The target is a nuclear transport factor 2 family protein from Mucilaginibacter sp. 21P, possibly a single domain of it. The site spans a helical surface and the neighbouring strands, and the binder is a nanobody. All structures and binding effects here are predicted by computation, and none has been measured at the bench.

Target: MEYNTGTTSTKEVIKDFYNALASRNTKMIAGIFATNIDWLIPGDQALAPWLGYRSTPEEVKDFFDMLLDNIESKAFEIEHLITDGDFGVVTGKFVSTMLATGKDYSSPFSAHFRIEDGLIVYYRFLEDSYALVKALTPDQQ

Starting nanobody: QVQLVESGGGLVQPGRSLRLSCAASGYISRGNDRAWYRQAPGKQRELVASIIGASLTDYADSVKGRFTISRDNGKNTVYLQMNSLKPEDTAVYYCNVILGSYWGQGTQVTVSS

In silico complex, binder last:
């Protein structure tokens, strides 16, 4: 939707991010982020090294490169996109196969964004971290 | 385990239309976001169209105005309506979920006189 505010809206930037994910072009994905970013995906970094803090578009690109090397996305669904000023939240669910174990990981998620000057400056991705640990842990039998 | 099946390709003359189907099953729910990609011989696979959330659609510049992505949740199927086809549209067309790295056989579209 076009706006008469003269700047790219929060909703449009978030839409651009998900369209960039569809391209699988990790440089393009990273280009939507500002040069200094407050990024966190919490969880067990020893088991899932793509988790944790990142601060630059180069580190964001590395996250997506690593993610695509470690998972096979089986399902991904956005349920809600809600914005309030420069802040947005996306909720949904996904299923991914963990390539290291062959096990499926199913989780709801929420992704949290703050937008400044048409770029993402803040990113949180929240998921079921216990399910992720289980999916990355081989069966013991 | 194959979750997406592409169909509807064929050989057509320039200016004609084709409708591709992306049927999904298993744990891919009716609301799962999907995108169409294509790969011509000797070229990299490229994004053609995406449908995300309820109605967020996007298109590659080369197909805007000619291609339309749509969804029929009753049939768990995403479509790509391709109008005004050009020889440059010749490719194998693939459907995938967002960030999916498994690629099926695809469906061949050939546009030639």
């Amino acid at each position: 939707m076009e706006y008469n505010t003269g700047t790219t809206s929060t909703k449009e930037v978030i839409k651009d991010f998900y369209n960039a994910l569809a391209s699988r072009n990790t440089k393009m994905i990273a280009g939507i982020f500002a040069t200094n970013i407050d990024w966190l995906i919490p969880g067990d970094q020893a088991l899932a090294p793509w988790l944790g803090y990142r601060s630059t578009p180069e580190e964001v690109k590395d996250f997506f490169d690593m993610l695509l090397d470690n998972i096979e996305s089986k399902a991904f669904e956005i349920e809600h996109l809600i914005t309030d000023g420069d802040f947005g939240v996306v909720t949904g669910k996904f299923v991914s196969t963990m390539l290291a174990t062959g096990k499926d990981y199913s989780s709801p998620f929420s992704a949290h964004f703050r937008i400044e000057d048409g770029l993402i400056v803040y990113y949180r991705f929240l998921e079921d971290s216990y399910a992720l640990v289980k999916a990355l842990t081989p069966d013991q039998q | 385990q194959v979750q997406l099946v592409e169909s509807g390709g064929g050989l057509v003359q320039p200016g004609r239309s084709l409708r591709l189907s992306c049927a999904a099953s298993g744990y891919i729910s009716r609301g799962n976001d999907r995108a169409w990609y294509r790969q011509a011989p000797g070229k990299q696979r490229e994004l053609v169209a995406s449908i995300i959330g309820a109605s967020l659609t996007d298109y590659a510049d080369s197909v805007k105005g000619r291609f339309t992505i749509s969804r029929d949740n009753g049939k768990n199927t995403v479509y790509l309506q391709m109008n005004s086809l050009k020889p440059e549209d010749t490719a194998v067309y693939y459907c995938n979920v967002i960030l999916g790295s498994y690629w099926g056989q695809g469906t061949q579209v050939t546009v030639s006189s």

Numbering is sequential along each chain, not an antibody scheme. The target offers hydrophobic side chains at Tyr18, Leu21, Ala22, Phe76 and Ile78, and polar ones at Asn19, Glu72 and Glu77. Each design mutates the reference, meaning the best nanobody so far, and is compared with it.

## Design 1

Asp33 to Pro, Ser50 to Met and Ile98 to Thr are together predicted to be deleterious, and no reliable pose emerges. In the reference, Asp33 hydrogen-bonds to the backbone of target Phe76 and Ile78, Ser50 bonds to target Asn19, and Ile98 packs against target Leu21, Ala22 and Phe76. Proline lacks a backbone NH, methionine lacks the hydroxyl and threonine is less hydrophobic, so any could be responsible.

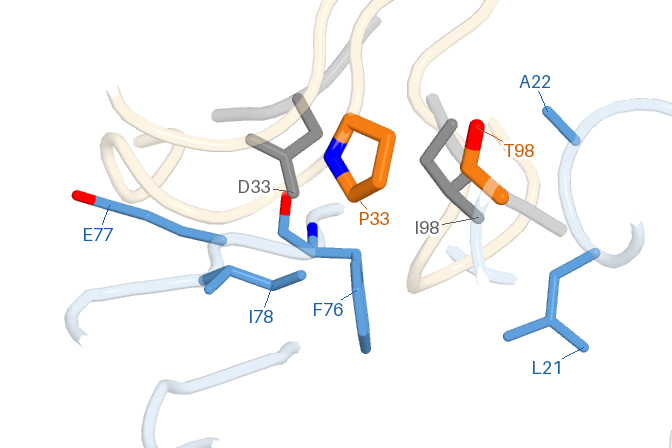
Ile98 to Thr and Asp33 to Pro overlaid on the reference pose near target Leu21, Phe76 and Ile78, with old side chains gray, new ones orange and target residues blue. Throughout, dashed lines are the polar contacts of just the one model drawn; a bond that most other predictions lack is treated as absent in the text.

## Design 2

Asp58 to Asn, in CDR2, is predicted to be strongly beneficial and becomes the reference. Both side chains pack against and hydrogen-bond to target Asn19, and binder Ile98 actually loses contact with target Leu21. The contacts don't explain the gain, though shedding a charge may lower the cost of desolvation.

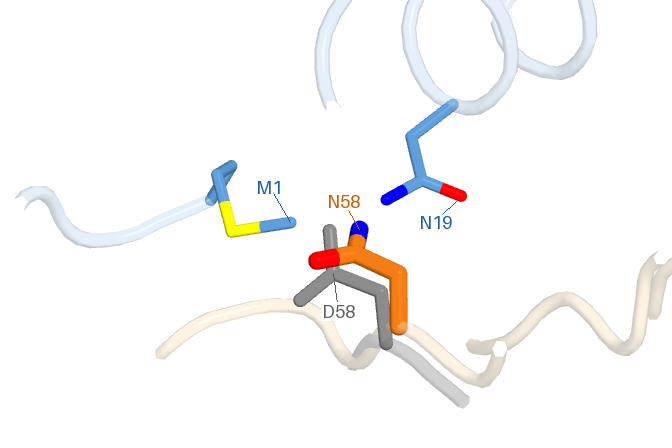
Asp58 to Asn beside target Asn19.

## Design 3

Gly53 to Leu comes out as deleterious in the prediction. Glycine only grazes target Ile78, whereas leucine packs against Ile78, His80 and Leu81. However, binder Asp33 loses its backbone pairing with target Phe76, and binder Ser101 its bonds to target Glu72. The added bulk probably shifts the nanobody.

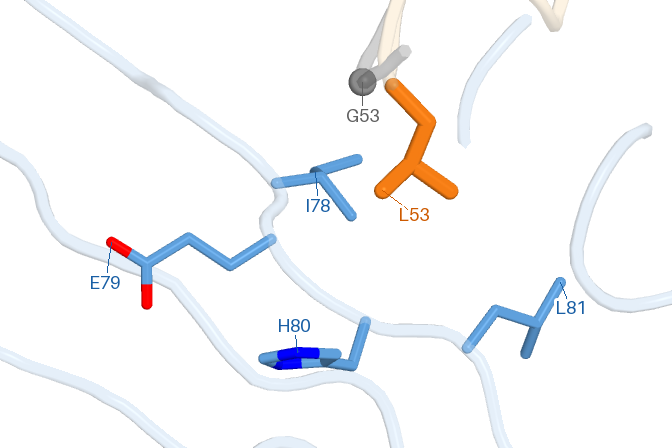
Gly53 to Leu with target Ile78, His80 and Leu81.

## Design 4

Lengthening Asn32 to Gln, in CDR1, is predicted to be deleterious. Either amide merely brushes target Phe76 and Glu77, so the contacts offer no explanation.

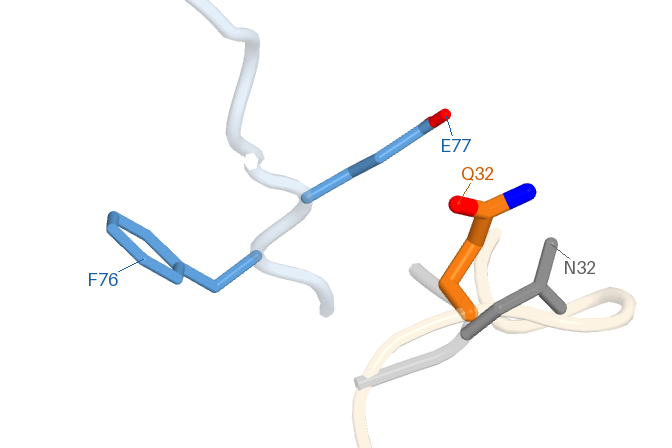
Asn32 to Gln near target Phe76 and Glu77.

## Design 5

Asn32 to Leu with Ile52 to Leu is predicted to be highly beneficial, and both are kept. Leu32 packs on target Ala75, while Leu52 adds target Phe76 to the Tyr18 and Ile78 that isoleucine reached. Binder Tyr27 gains target Ala75 and Glu77, although binder Asn58 loses its hydrogen bond. Better hydrophobic packing is a plausible cause, but I can't divide the credit.

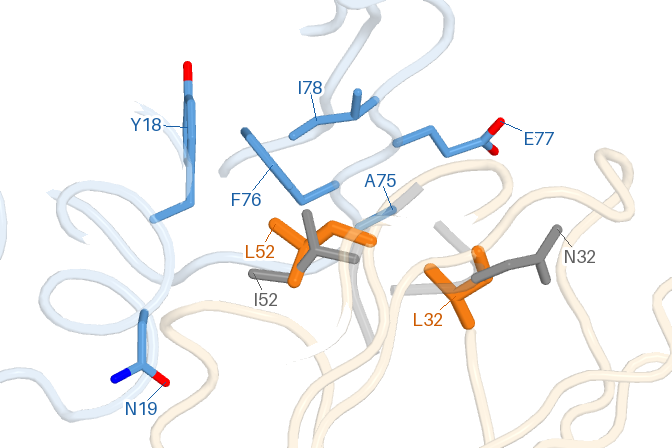
Ile52 to Leu and Asn32 to Leu among target Tyr18, Ala75, Phe76 and Ile78.

## Design 6

For Leu52 to Phe, Asn58 to Ala and Tyr102 to His, the predicted effect is beneficial, and all three enter the reference. Phe52 keeps leucine's partners and adds target Ala22, apparently filling more of the hydrophobic patch. Ala58 still packs on target Asn19, which now also hydrogen-bonds to binder Ser50. His102, in CDR3, adds a hydrogen bond to target Glu72, where tyrosine only packed.

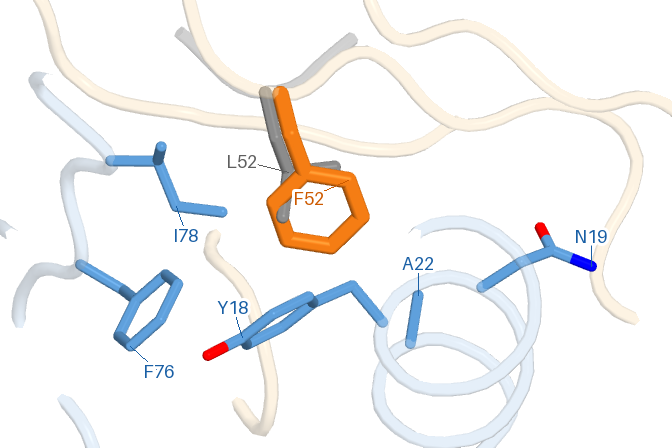
Leu52 to Phe among target Tyr18, Ala22, Phe76 and Ile78.

## Design 7

Tyr27 to Arg, Ser50 to Arg and Leu56 to Asp are predicted to be severely deleterious, leaving the pose uncertain. All three introduce charge. Arginine may be too large for Ser50's place beside target Asn19, and aspartate is a poor substitute for Leu56's packing on target Lys15 and Leu81. Tyr27's contacts with target Ala75 and Glu77 are also at stake.

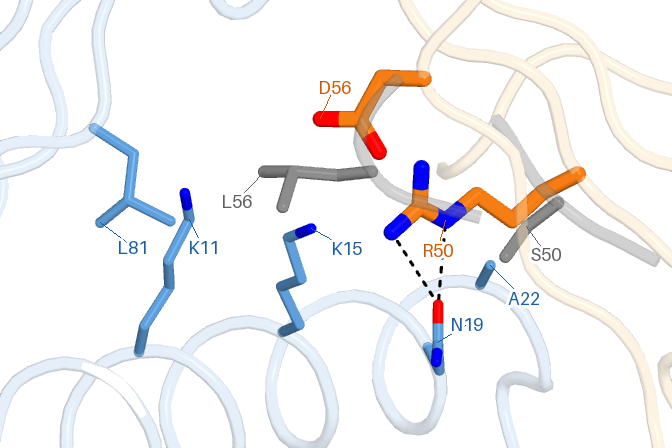
Ser50 to Arg and Leu56 to Asp near target Lys15, Asn19 and Leu81.

## Design 8

The prediction for Phe52 to Pro plus Leu99 to Thr is strongly deleterious, with no dependable pose. The pair probably weakens two hydrophobic contacts at once: Phe52 on the target's Tyr18 patch, and Leu99 of CDR3 on target Leu21 and Leu68.

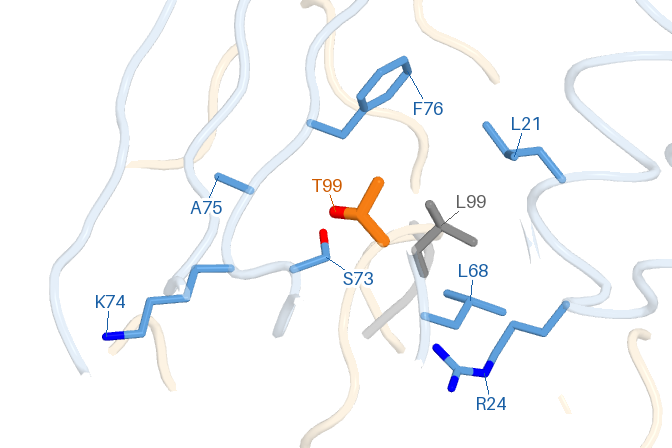
Leu99 to Thr overlaid on the reference pose, near target Leu21, Arg24 and Leu68.

## Design 9

Phe52 to Ala alone is predicted to be strongly deleterious. No convincing complex forms in the model. A methyl group presumably cannot span target Tyr18, Ala22, Phe76 and Ile78, which marks this position as an anchor.

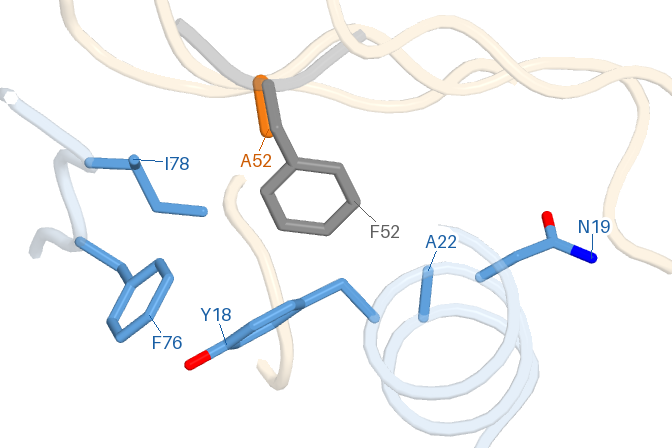
Phe52 to Ala facing target Tyr18, Ala22, Phe76 and Ile78.

## Design 10

Together, Ser29 to Val and Gly31 to Arg are expected to be deleterious. Where glycine hardly made contact, Arg31 forms a salt bridge and a backbone hydrogen bond with target Glu77. But Val29 trades serine's bond to Glu77 for packing on target Lys93, and binder Tyr27 loses Ala75 and Glu77. An exposed salt bridge may not repay that rearrangement of CDR1.

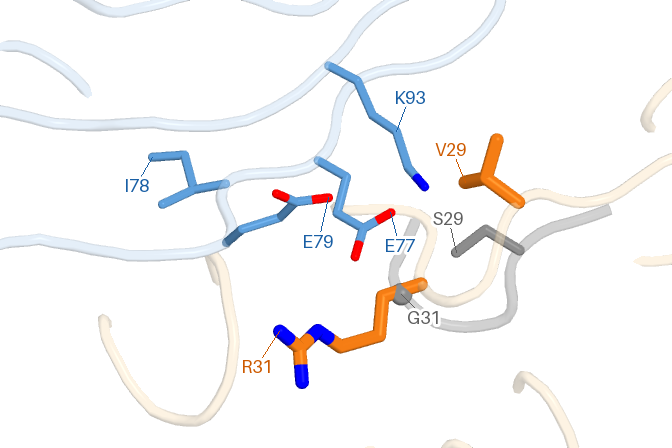
Gly31 to Arg and Ser29 to Val near target Glu77 and Lys93.

## Design 11

Ile98 to Tyr and His102 to Gln make a design that is predicted to be markedly deleterious and cannot be placed reliably. Tyrosine may overfill isoleucine's space against target Leu21, Ala22 and Phe76, or glutamine may not reproduce histidine's contact with target Glu72.

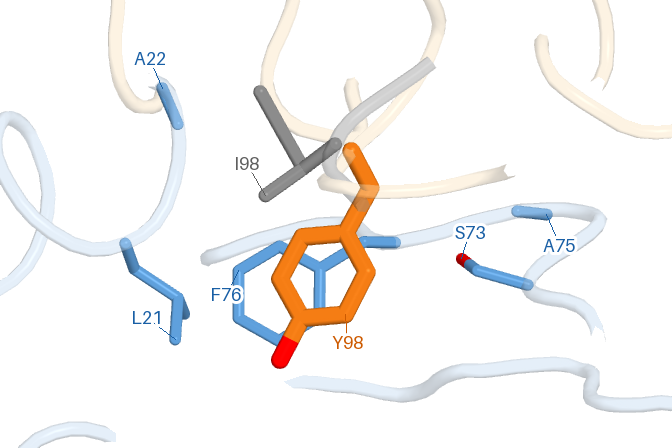
Ile98 to Tyr overlaid on the reference pose, with target Leu21, Ala22 and Phe76.

## Design 12

Ser29 to Gly, Ser50 to Leu and Thr57 to Asn are jointly predicted to be deleterious. Both serines give up hydrogen bonds, to target Glu77 and Asn19 respectively. Leu50 packs on target Asn19 and Ala22 instead, and may crowd binder Phe52, which loses target Phe76 and gains Lys15. Position 57 stays peripheral.

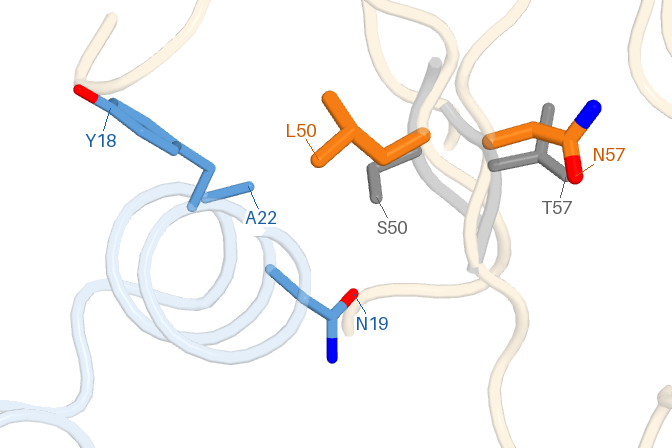
Ser50 to Leu and Thr57 to Asn, with target Tyr18, Asn19 and Ala22.

## Design 13

With Leu32 to Met and Val97 to Tyr, the predicted effect is strongly deleterious. Met32 retains target Ala75. Valine only skims target Ser73 and Lys74, while Tyr97 packs on Lys74 and makes a backbone bond to target Arg24. Binder Tyr27 loses its contacts, so the larger side chains may disturb the loops, but the size of the penalty is unexplained.

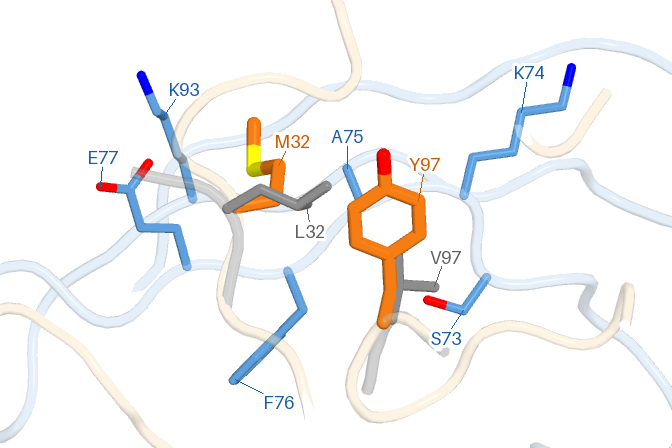
Leu32 to Met and Val97 to Tyr along target Ser73, Lys74 and Ala75.

## Design 14

Val97 to Asp is predicted to be highly deleterious, and the pose becomes unreliable. Since valine has so little contact with target Ser73 and Lys74, I suspect that it supports CDR3, or that a charge here is costly to bury.

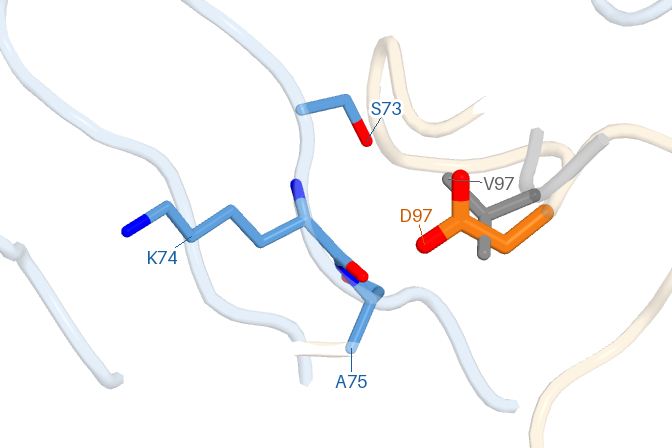
Val97 to Asp overlaid on the reference pose, beside target Ser73 and Lys74.

## Design 15

Combining Leu32 to Gly, Gly53 to Ser and Ser101 to Glu is computed to be severely deleterious. Gly32 gives up packing on target Ala75, and binder Tyr27 disengages. Ser53, like glycine, just grazes target Ile78. Glu101 presses against target Glu72, which serine scarcely reached, so charge repulsion may compound the lost packing.

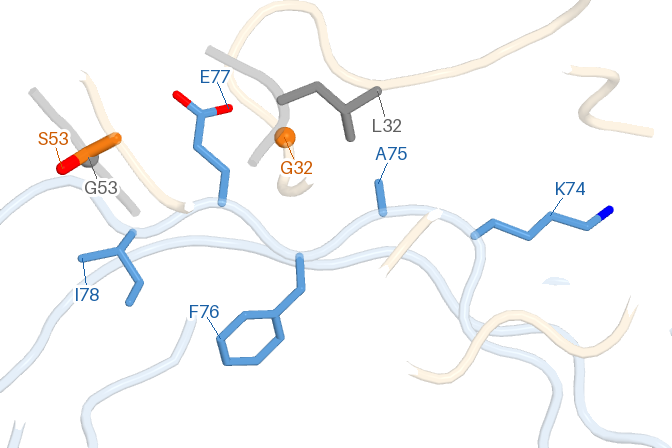
Leu32 to Gly and Gly53 to Ser near target Ala75, Phe76 and Ile78.

## Design 16

Tyr27 to Ala is predicted to be neutral, and the reference stands. The packing on target Ala75 and Glu77 and the hydrogen bond to Glu77 all go, while binder Ser101 gains a backbone bond to target Glu72. Tyr27 thus looks dispensable, and its disengagement alone is unlikely to explain designs 10, 13 and 15.

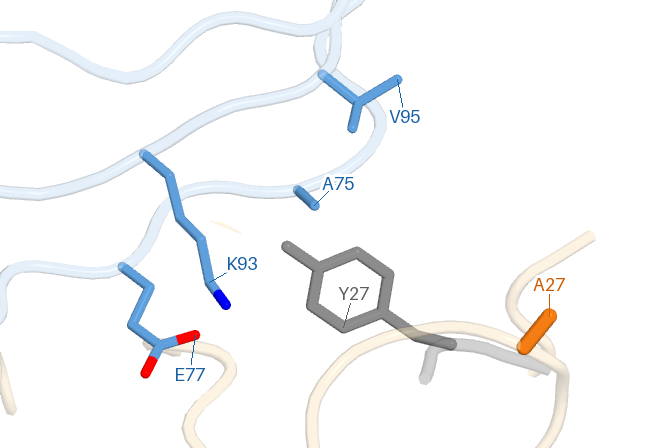
Tyr27 to Ala near target Ala75 and Glu77.

## Design 17

Leu32 to Asp, Asp33 to Val and Phe52 to Leu are predicted to be strongly deleterious, with no trustworthy pose. Leu52 was accommodated in design 5, so suspicion falls on CDR1. Asp32 replaces hydrophobic packing on target Ala75 with a charge near Glu77, and valine cannot make Asp33's side-chain bond to the backbone of target Ile78.

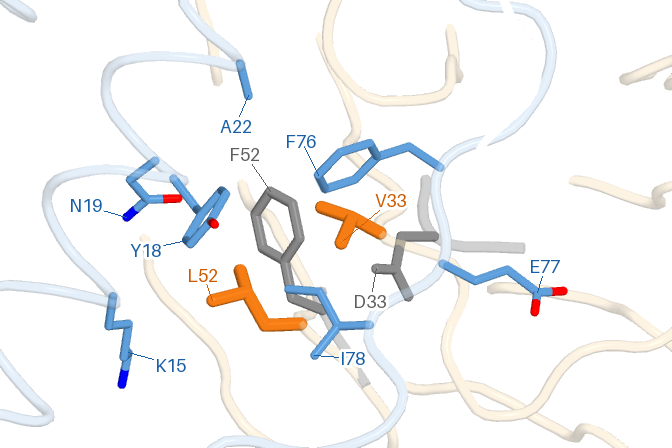
Phe52 to Leu and Asp33 to Val with target Tyr18, Phe76, Glu77 and Ile78.

## What the target wants

Design 6 is the best overall, predicted to bind far better than the start, with a confidently modelled interface. It carries Asn32 to Leu, Ile52 to Phe, Asp58 to Ala and Tyr102 to His.

Final nanobody: QVQLVESGGGLVQPGRSLRLSCAASGYISRGLDRAWYRQAPGKQRELVASIFGASLTAYADSVKGRFTISRDNGKNTVYLQMNSLKPEDTAVYYCNVILGSHWGQGTQVTVSS

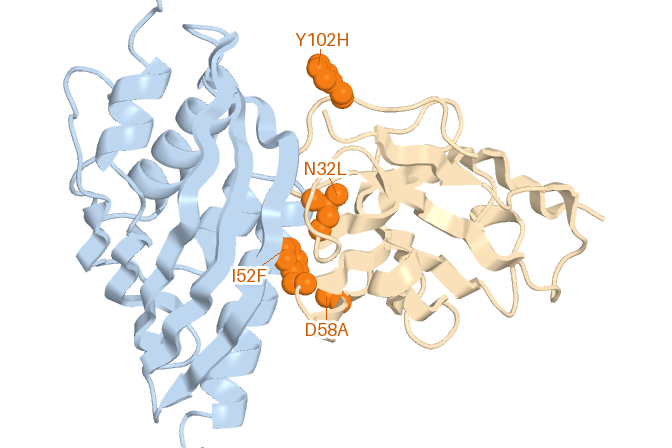
The final complex, with the target pale blue, the binder pale orange and side chains that differ from the start as orange spheres.

The predictions favor a large hydrophobic residue at binder position 52, against target Tyr18, Ala22, Phe76 and Ile78, and an uncharged one at 58, beside target Asn19. Single mutations also support keeping Gly53 and Val97.

Evidence from combined mutations is less direct. It favors aliphatic side chains at binder positions 32, 56, 98 and 99, Asp33 bonding to the target's strand backbone, and small hydrogen-bonding serines at 29 and 50. Histidine at 102 appears to suit target Glu72, while Tyr27 seems optional.

Avoid shrinking the anchor at 52, adding bulk at 53 or placing an acid at 97, and be wary of acids near target Glu72 and Glu77. In these models, an extra contact often fails to pay when it displaces existing ones.